# Side-chain swaps in a minibinder against Hirsutella EthD

The target is the ethyl tert-butyl ether degradation protein EthD, from Hirsutella.

Target sequence: MPAIVMITYARSPDLQFNHSHYYSTHMPLCNQKWAKYGFQSWDVVEMTEDSPYALMCVMRWTSMEAYQKAMQEEGAEIMADIKNFTNVRPVALKGTVKEQWSAGK

Starting binder sequence: QAQQQQQQQQQQLLDFDELKEYLEYFIEMYLPGGSRVTPEDYRVAQQFLRQLIRILRRQNGQDDEDEEEEEEEVRRLERGIDEIARRYQ

Backbone model:
Amino acid sequence: MPAIVMITYARSPDLQFNHSHYYSTHMPLCNQKWAKYGFQSWDVVEMTEDSPYALMCVMRWTSMEAYQKAMQEEGAEIMADIKNFTNVRPVALKGTVKEQWSAGK
Amino acid sequence: QAQQQQQQQQQQLLDFDELKEYLEYFIEMYLPGGSRVTPEDYRVAQQFLRQLIRILRRQNGQDDEDEEEEEEEVRRLERGIDEIARRYQ
């Protein structure tokens, strides 16, 4: 079953976040490292001000097992880069897609 | 201040608090939420953390020319990893 992994960055007075590095280096690194592991797509979402999260990356994977394998085999460099764009520990929210719908193209 | 502390920790050899944070982070990112951590999951986490340690040492310019110190650091970190992992059981 497809999986969704949402990487969240909590809003706080102390939050530091380098958006330029995130978009130009960190996310392309994820693309490079995880392309062969069923990494299907991502959206980086700037959350509304009433949200407890400042930013969220919504990732789509062919399965939860594919995500786990990608993290195990090629996750270390990606996690090592986190300190280069933020001072917070991201929280991953994970689940399997049980039902889906989309409007036509 | 927090950014200066992160930079200092990056220049120090990986201390116990930093390893704890990376181990906790990996466990949360790797496991499908709410799952019990199995012995195999700890082995995967230990292998991941060794890879991470090597990357961070390379980024800090700490090469592997001093094998005796590197081996000692790895043993210290492995014992620390085991201690941290027990708290998540």

All structures and binding effects here come from computation, and none has been measured.

## 1. Q6M + F26Y + F48L

Binder F26, in helix 2, rests on target M71 and M79, and F48, in helix 3, on A76 and M79. Q6, in helix 1, makes no lasting contact.

The variant's predicted interaction loses a great deal of strength against the starting design, which remains the working design. It cannot be placed reliably on the target. Altering both rings around M79 may disrupt a hydrophobic core, though no swap is isolated.

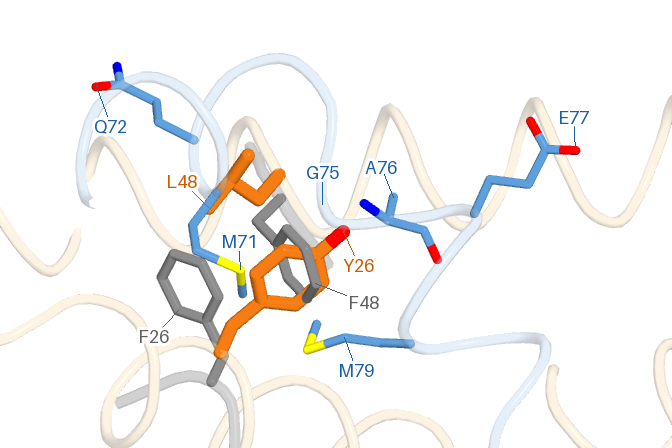
F26Y and F48L near target M71, A76 and M79, with old side chains gray, new ones orange and target residues blue. The close-ups each come from a single predicted structure, whose polar contacts are dashed; only those that persist from model to model count as bonds in the text.

## 2. Q6N + E28D

Binder E28, in helix 2, forms a salt bridge with target R89 and a backbone hydrogen bond to K94. Q6 has no regular partner.

Once these swaps are introduced, predicted binding becomes neither tighter nor weaker, and they are set aside. D28 keeps both interactions, suggesting that a shorter acid serves equally well. N6 stays out of the interface.

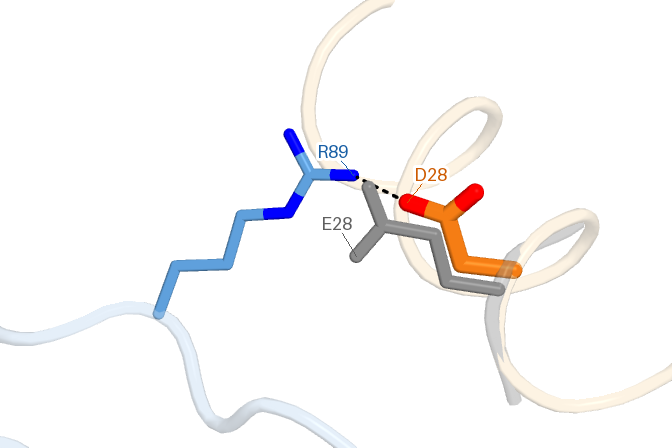
E28D beside target R89.

## 3. P32L

Binder P32, in the loop after helix 2, only grazes target M64, Q68 and K94.

The swap is about neutral for predicted affinity and is not kept. L32 settles against those same residues, while binder Y22 reaches target A80 and binder Q47 hydrogen-bonds to Q72. These added contacts bring no evident benefit.

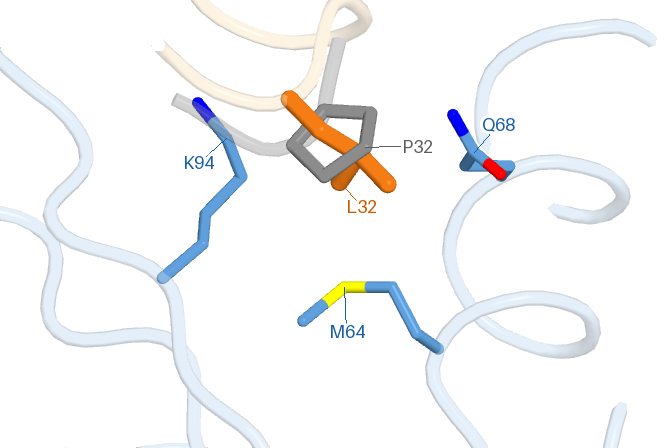
P32L with target M64, Q68 and K94.

## 4. Q51K + Q59R

Both positions lie in binder helix 3. Q51 brushes target Q72, E73 and A76, and Q59 hydrogen-bonds to K83.

With Q51K + Q59R, predicted affinity rises, and this candidate becomes the working design. K51 hydrogen-bonds to the backbone of target Q72 and E73, R59 lies against A80, and binder Y22 meets M79. Long, basic side chains may suit a target stretch carrying the acidic E73, E77 and D81, even though R59 sits near the like charge of K83. The two contributions cannot be separated.

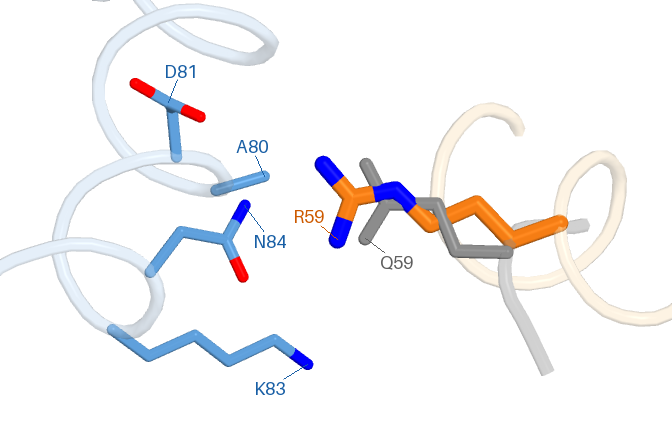
Q59R among target A80, D81, K83 and N84.

## 5. E24Q + F26Y + F48V

Binder E24, in helix 2, skims target R89. F26 contacts M71, Q72 and M79, and F48 covers G75, A76 and M79.

Against the target, this variant is predicted to perform far worse than the working design, and is dropped. Q24 hydrogen-bonds to R89 and Y26 retains M71 and M79, but V48 reaches only Q72 and A76. Valine may be too small to cover M79. The F26Y hydroxyl, shared with candidate 1, could also be at fault.

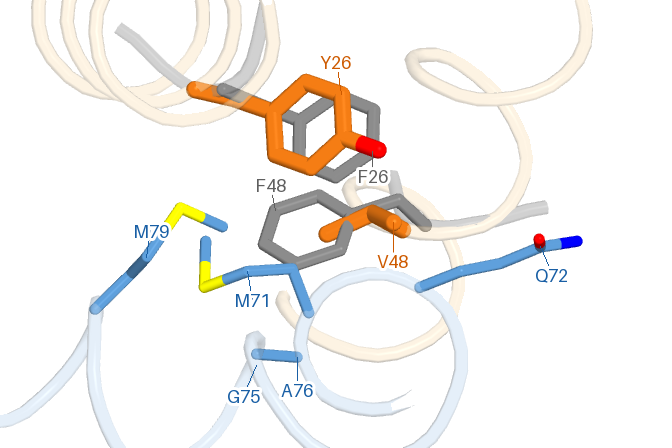
F48V and F26Y with target M71, Q72, A76 and M79.

## 6. Y25W + P32L

Binder Y25, in helix 2, lies across target M79, I82, R89 and P90. P32 has glancing contact with Q68 and K94.

The modelled interaction loses much of its strength, so the working design stands. No dependable bound arrangement emerges. P32L was neutral alone, but on an earlier design, so the cause could be the bulkier tryptophan, the loop swap or their combination.

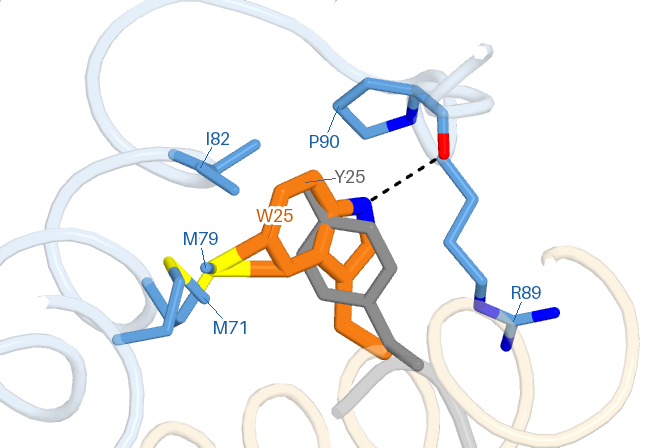
Y25W near target M79, I82, R89 and P90.

## 7. E24D + P32L

Binder E24 and P32 are both at the fringe of the interface, the first near target R89 and the second near Q68 and K94.

Once both are swapped, the design is expected to be a much weaker binder, and is discarded. Its placement is again uncertain. The recurrence of P32L hints that the rigid proline matters in this background, though neither candidate isolates it.

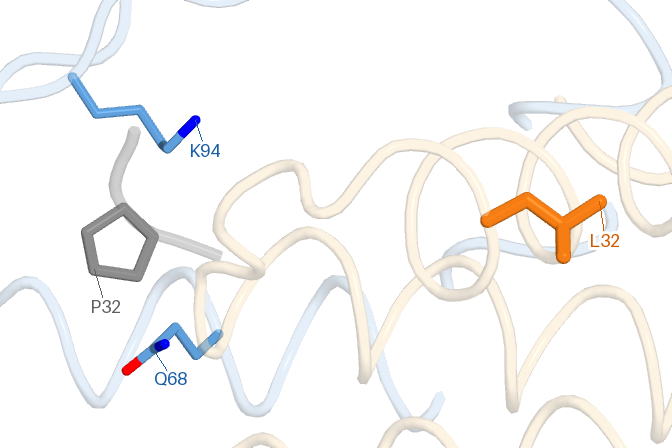
P32L near target Q68 and K94, with the variant laid onto the earlier design's pose.

## 8. E24R + Y30G + L52V

Binder Y30, at the end of helix 2, leans on target Q68 and makes a backbone hydrogen bond to it. L52, in helix 3, contacts A76 and A80, and E24 just reaches R89.

These swaps sharply reduce predicted affinity and are rejected. G30 keeps only faint contacts, V52 loses A80, and binder F26 loses M71. R24 lies against target R89, pairing like charges. Repulsion, lost packing and glycine's tendency to loosen a helix could all contribute.

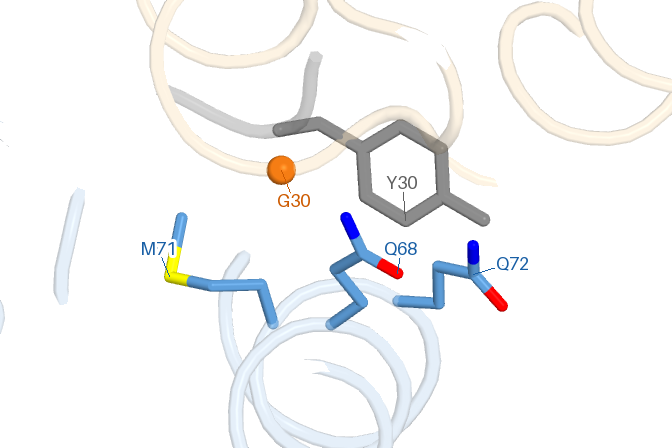
Y30G with target Q68, M71 and Q72.

## 9. Y25W + F26Q

These neighboring binder rings share target M79. Y25 also meets I82, R89 and P90, and F26 meets M71 and Q72.

With Y25W + F26Q, computed affinity falls steeply, and the working design is unchanged. The model finds no convincing way to seat the binder. A polar amide is plausibly a poor partner for the target's methionines, but its effect is entangled with that of the tryptophan.

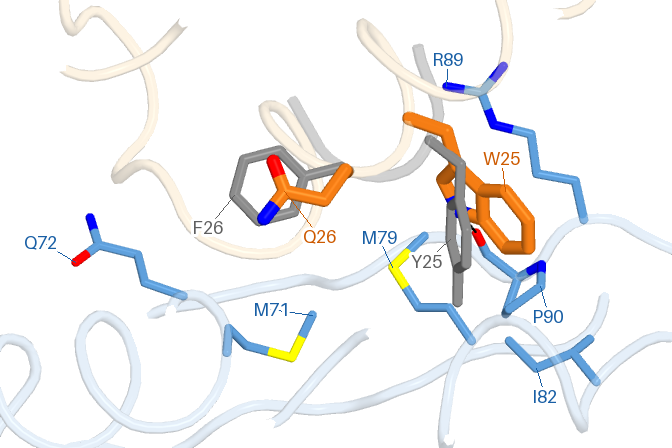
Y25W and F26Q near target M71, M79, I82 and R89.

## 10. Y25E + F26I

Binder Y25 and F26 together span the target surface from M71 across M79 to I82 and P90.

The variant is predicted to perform worse than the working design and is not adopted. E25 keeps only M79 and R89, and I26 only M79. Binder M29 loses target I7 and M71, while helix 3 gains contacts around M79 and A80. Those gains apparently fail to replace the broad coverage of the aromatic rings.

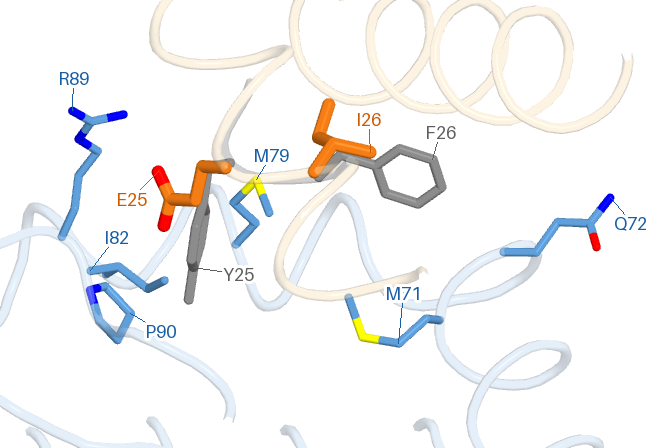
Y25E and F26I with target M71, M79, I82, R89 and P90.

## 11. E24D + Y25W + G80P

Binder E24 grazes target R89, and Y25 rests on M79, I82, R89 and P90. Binder G80, in helix 4, has no lasting target contact.

The predicted interaction gains strength, and this candidate becomes the working design. D24 forms a salt bridge with R89, and W25 covers M79, I82 and R89. Binder E18 and Y22 engage target K83, and P32 settles on Q68, although Y22, F48 and L52 each give up some packing. Binder P80 stays off the target.

The new salt bridges may explain the gain, but no swap earns the credit alone. E24D and Y25W both appeared in much weaker predictions, alongside P32L or, for Y25W, F26Q, so their effects seem to depend on context.

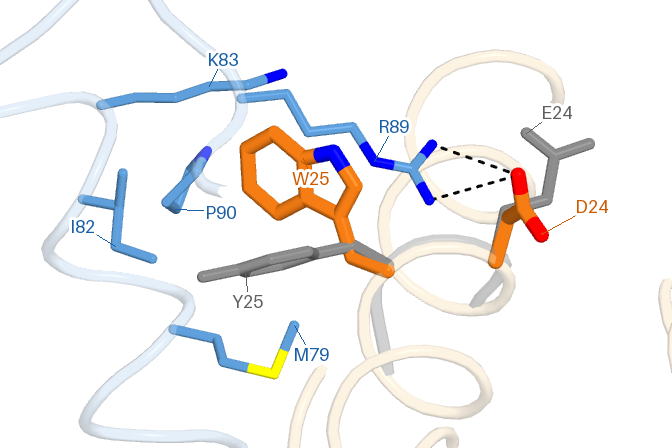
Y25W and E24D with target M79, I82, K83, R89 and P90.

## 12. Y22E + P32D + R43Y

Binder Y22, in helix 2, lies against target A80 and K83, and P32 against M64 and Q68. R43, in helix 3, has no steady partner.

Once these swaps are introduced, predicted binding becomes far weaker, and none is retained. E22 forms a salt bridge with K83, but binder E18 loses its own, and R59 leaves A80. D32 only brushes M64 and K94, and Y43 stays clear of the target. The likely cost is packing given up while one salt bridge merely replaces another.

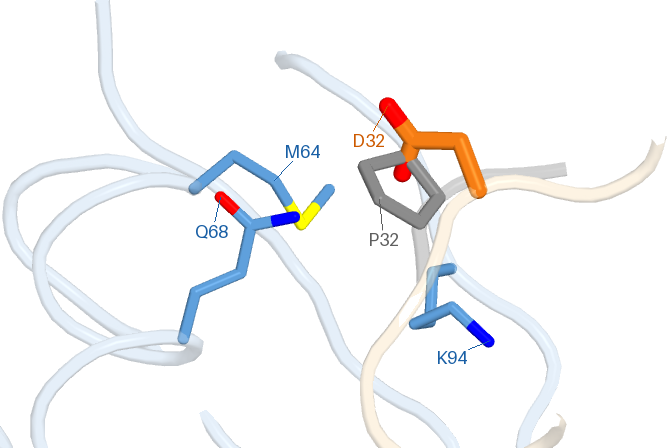
P32D near target M64, Q68 and K94.

## 13. A2Q

Binder A2 sits at the start of helix 1, with no regular target contact.

The swap is essentially neutral for predicted affinity and is left out. Q2 finds no partner either, as expected for a position outside the interface.

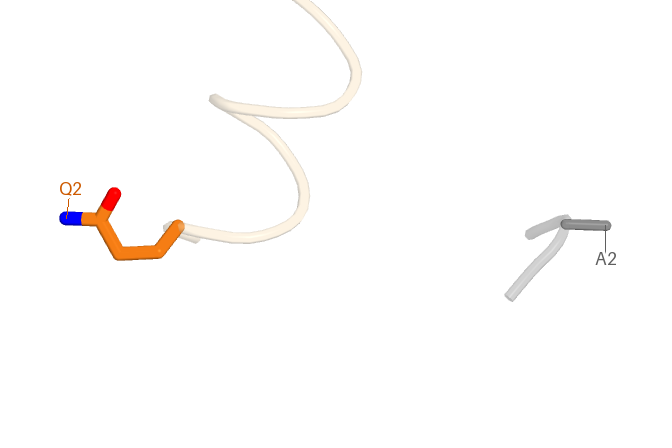
A2Q, with the old binder laid onto the new pose and no target residue close enough to draw.

## 14. I81L

Binder I81, in helix 4, makes no sustained contact with the target.

With I81L, predicted affinity rises, and the swap joins the working design. L81 also stays off the target, so contacts do not explain the gain. Leucine generally favors helices more than isoleucine does and might steady the binder's fold, but this is conjecture.

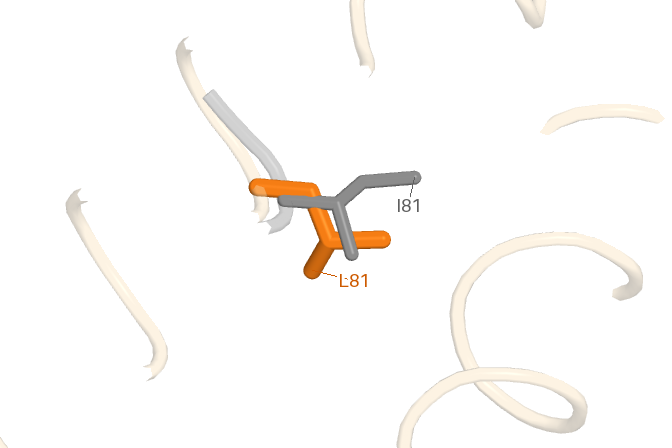
I81L, with no target residue close enough to draw.

## 15. Y22F + M29F + R59E

Binder Y22 contacts target A80 and K83. M29, in helix 2, touches M79 and A92 and makes a backbone hydrogen bond to Y67. R59 rests on A80 and hydrogen-bonds to its backbone.

This variant is predicted to perform far worse than the working design, and is dropped. F29 keeps the Y67 bond and spreads over I7, M71, P90, V91 and A92, while E59 pairs with K83. However, F22 disengages, and the salt bridges from binder E18 to K83 and binder K51 to E73 disappear. The rigid ring at 29 may shift the binder, or the other swaps may loosen its hold around A80.

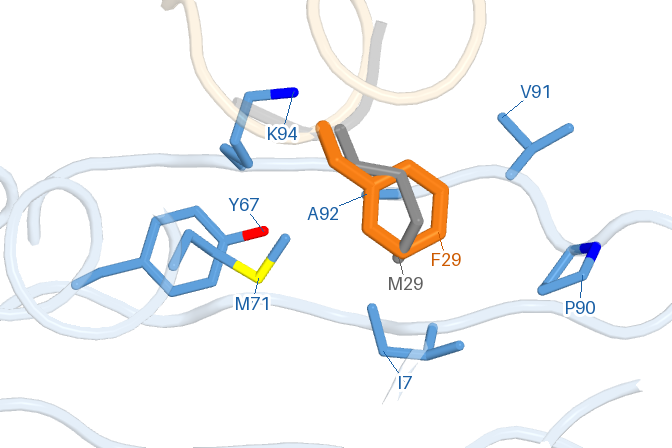
M29F among target I7, Y67, M71, P90, V91 and A92.

## 16. I55L

Binder I55, in helix 3, sits against target A76 and E77.

The predicted interaction keeps about the strength of the working design, which retains isoleucine. L55 holds E77 but loses A76, suggesting that this site tolerates some variation in aliphatic shape.

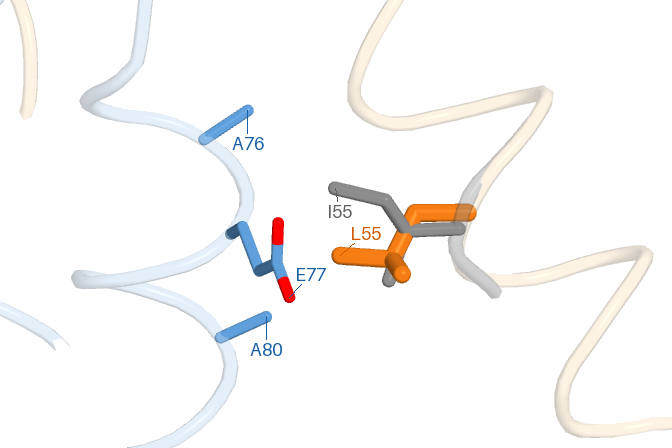
I55L with target A76, E77 and A80.

## 17. F48Y

The ring of binder F48 lies on target A76 and M79.

Once F48Y is introduced, the design is expected to bind much more weakly, and phenylalanine stays. Y48 makes no stable target contact. Also lost are the salt bridges from binder E18 to K83 and E28 to R89, and the backbone bond from Y30 to Q68. The snug, nonpolar site probably cannot accommodate a hydroxyl, and the disturbance spreads across the interface.

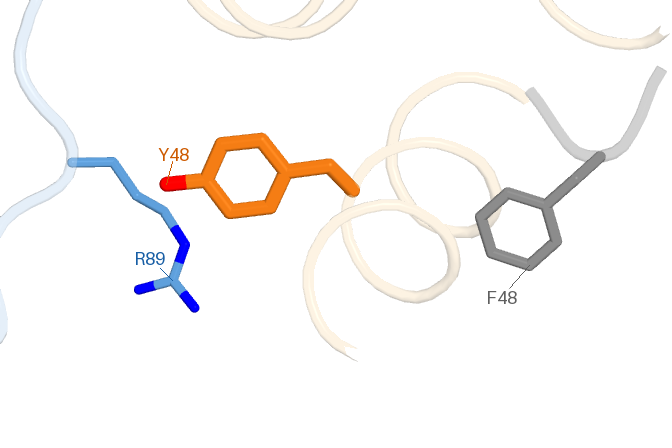
F48Y with target R89 drawn and the old binder laid onto the new pose.

## 18. L52F

Binder L52 now makes only light contact with target A76 and A80.

The swap greatly reduces predicted affinity and is discarded. F52 presses on both alanines, but binder Y22 loses A80, and the salt bridges from E18 to K83 and D24 to R89 break. The larger ring may act as a wedge, improving local contact while displacing helix 2.

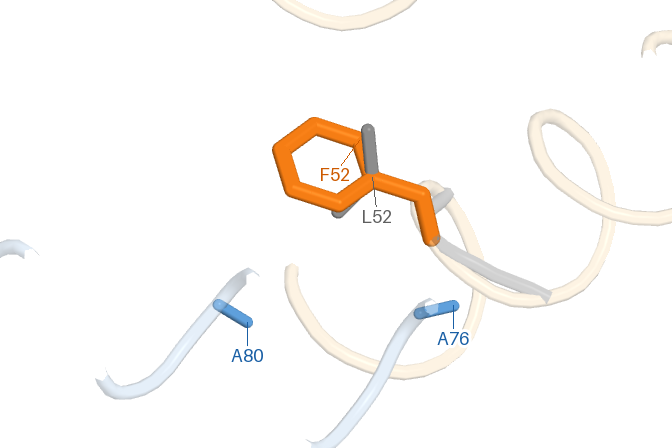
L52F beside target A76 and A80.

## 19. Y30H

Binder Y30 holds target Q68 through side-chain packing and a backbone hydrogen bond.

With Y30H, predicted affinity falls sharply, and tyrosine stays. H30 keeps those interactions, adds a hydrogen bond to the Q68 backbone and reaches Q72. Elsewhere, binder P32 loses Q68, and the salt bridges from D24 to R89 and K51 to E73 vanish. The smaller, more polar ring may seat the binder differently, at a cost beyond its local gains.

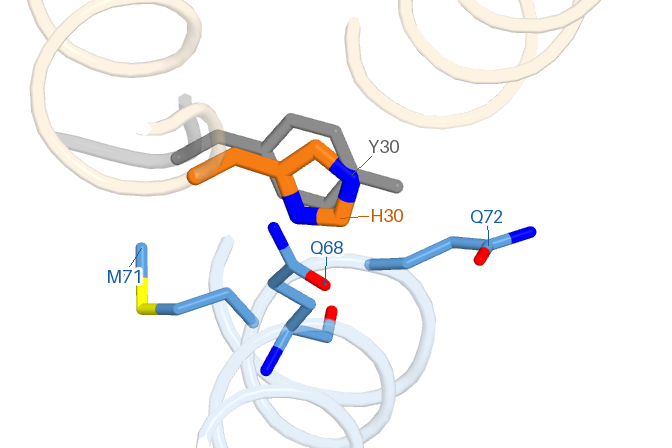
Y30H with target Q68, M71 and Q72.

## The resulting design

The best design is candidate 14, carrying E24D + Y25W + Q51K + Q59R + G80P + I81L. It is predicted to bind far better than the starting design, and its interface is modelled with confidence.

Final binder sequence: QAQQQQQQQQQQLLDFDELKEYLDWFIEMYLPGGSRVTPEDYRVAQQFLRKLIRILRRRNGQDDEDEEEEEEEVRRLERPLDEIARRYQ

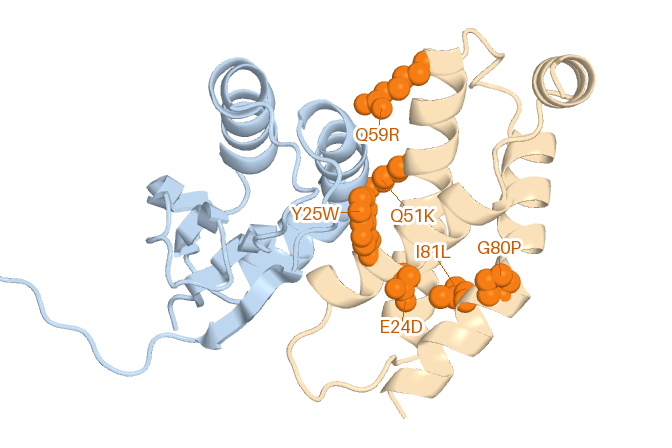
The final complex, with the target pale blue, the binder pale orange and side chains that differ from the start as orange spheres.

## What the predictions favor

The predictions favor a hydrophobic center around target M79, supplied by binder helices 2 and 3. It draws on a large aromatic at binder position 25, phenylalanines at 26 and 48, and a flexible methionine at 29. The evidence is most direct for F48, where an added hydroxyl alone is very costly. Every candidate altering F26 or M29 also fares worse, though always with other swaps present.

Around this center, the favored binder has Y30 and P32 against target Q68, and Y22 against A80 and K83. Moderate aliphatic side chains suit positions 52 and 55. Backbone hydrogen bonds link binder residues 28 to 31 with target Y67, Q68 and K94.

At the rim, the favored design offers acids to the target's basic residues: E18 for K83, and D24 and E28 for R89, with aspartate also tolerated at 28. Binder K51 pairs with target E73, and R59 bonds to the A80 backbone. The helix 4 swaps are carried along without any contact to explain their role.

The predictions argue against tyrosine at 48, phenylalanine at 52 and histidine at 30, and, less directly, against replacing P32 or stripping the rings from 25 and 26. Extra contacts at one position are a poor guide, since several swaps gain them while salt bridges elsewhere break and predicted binding weakens.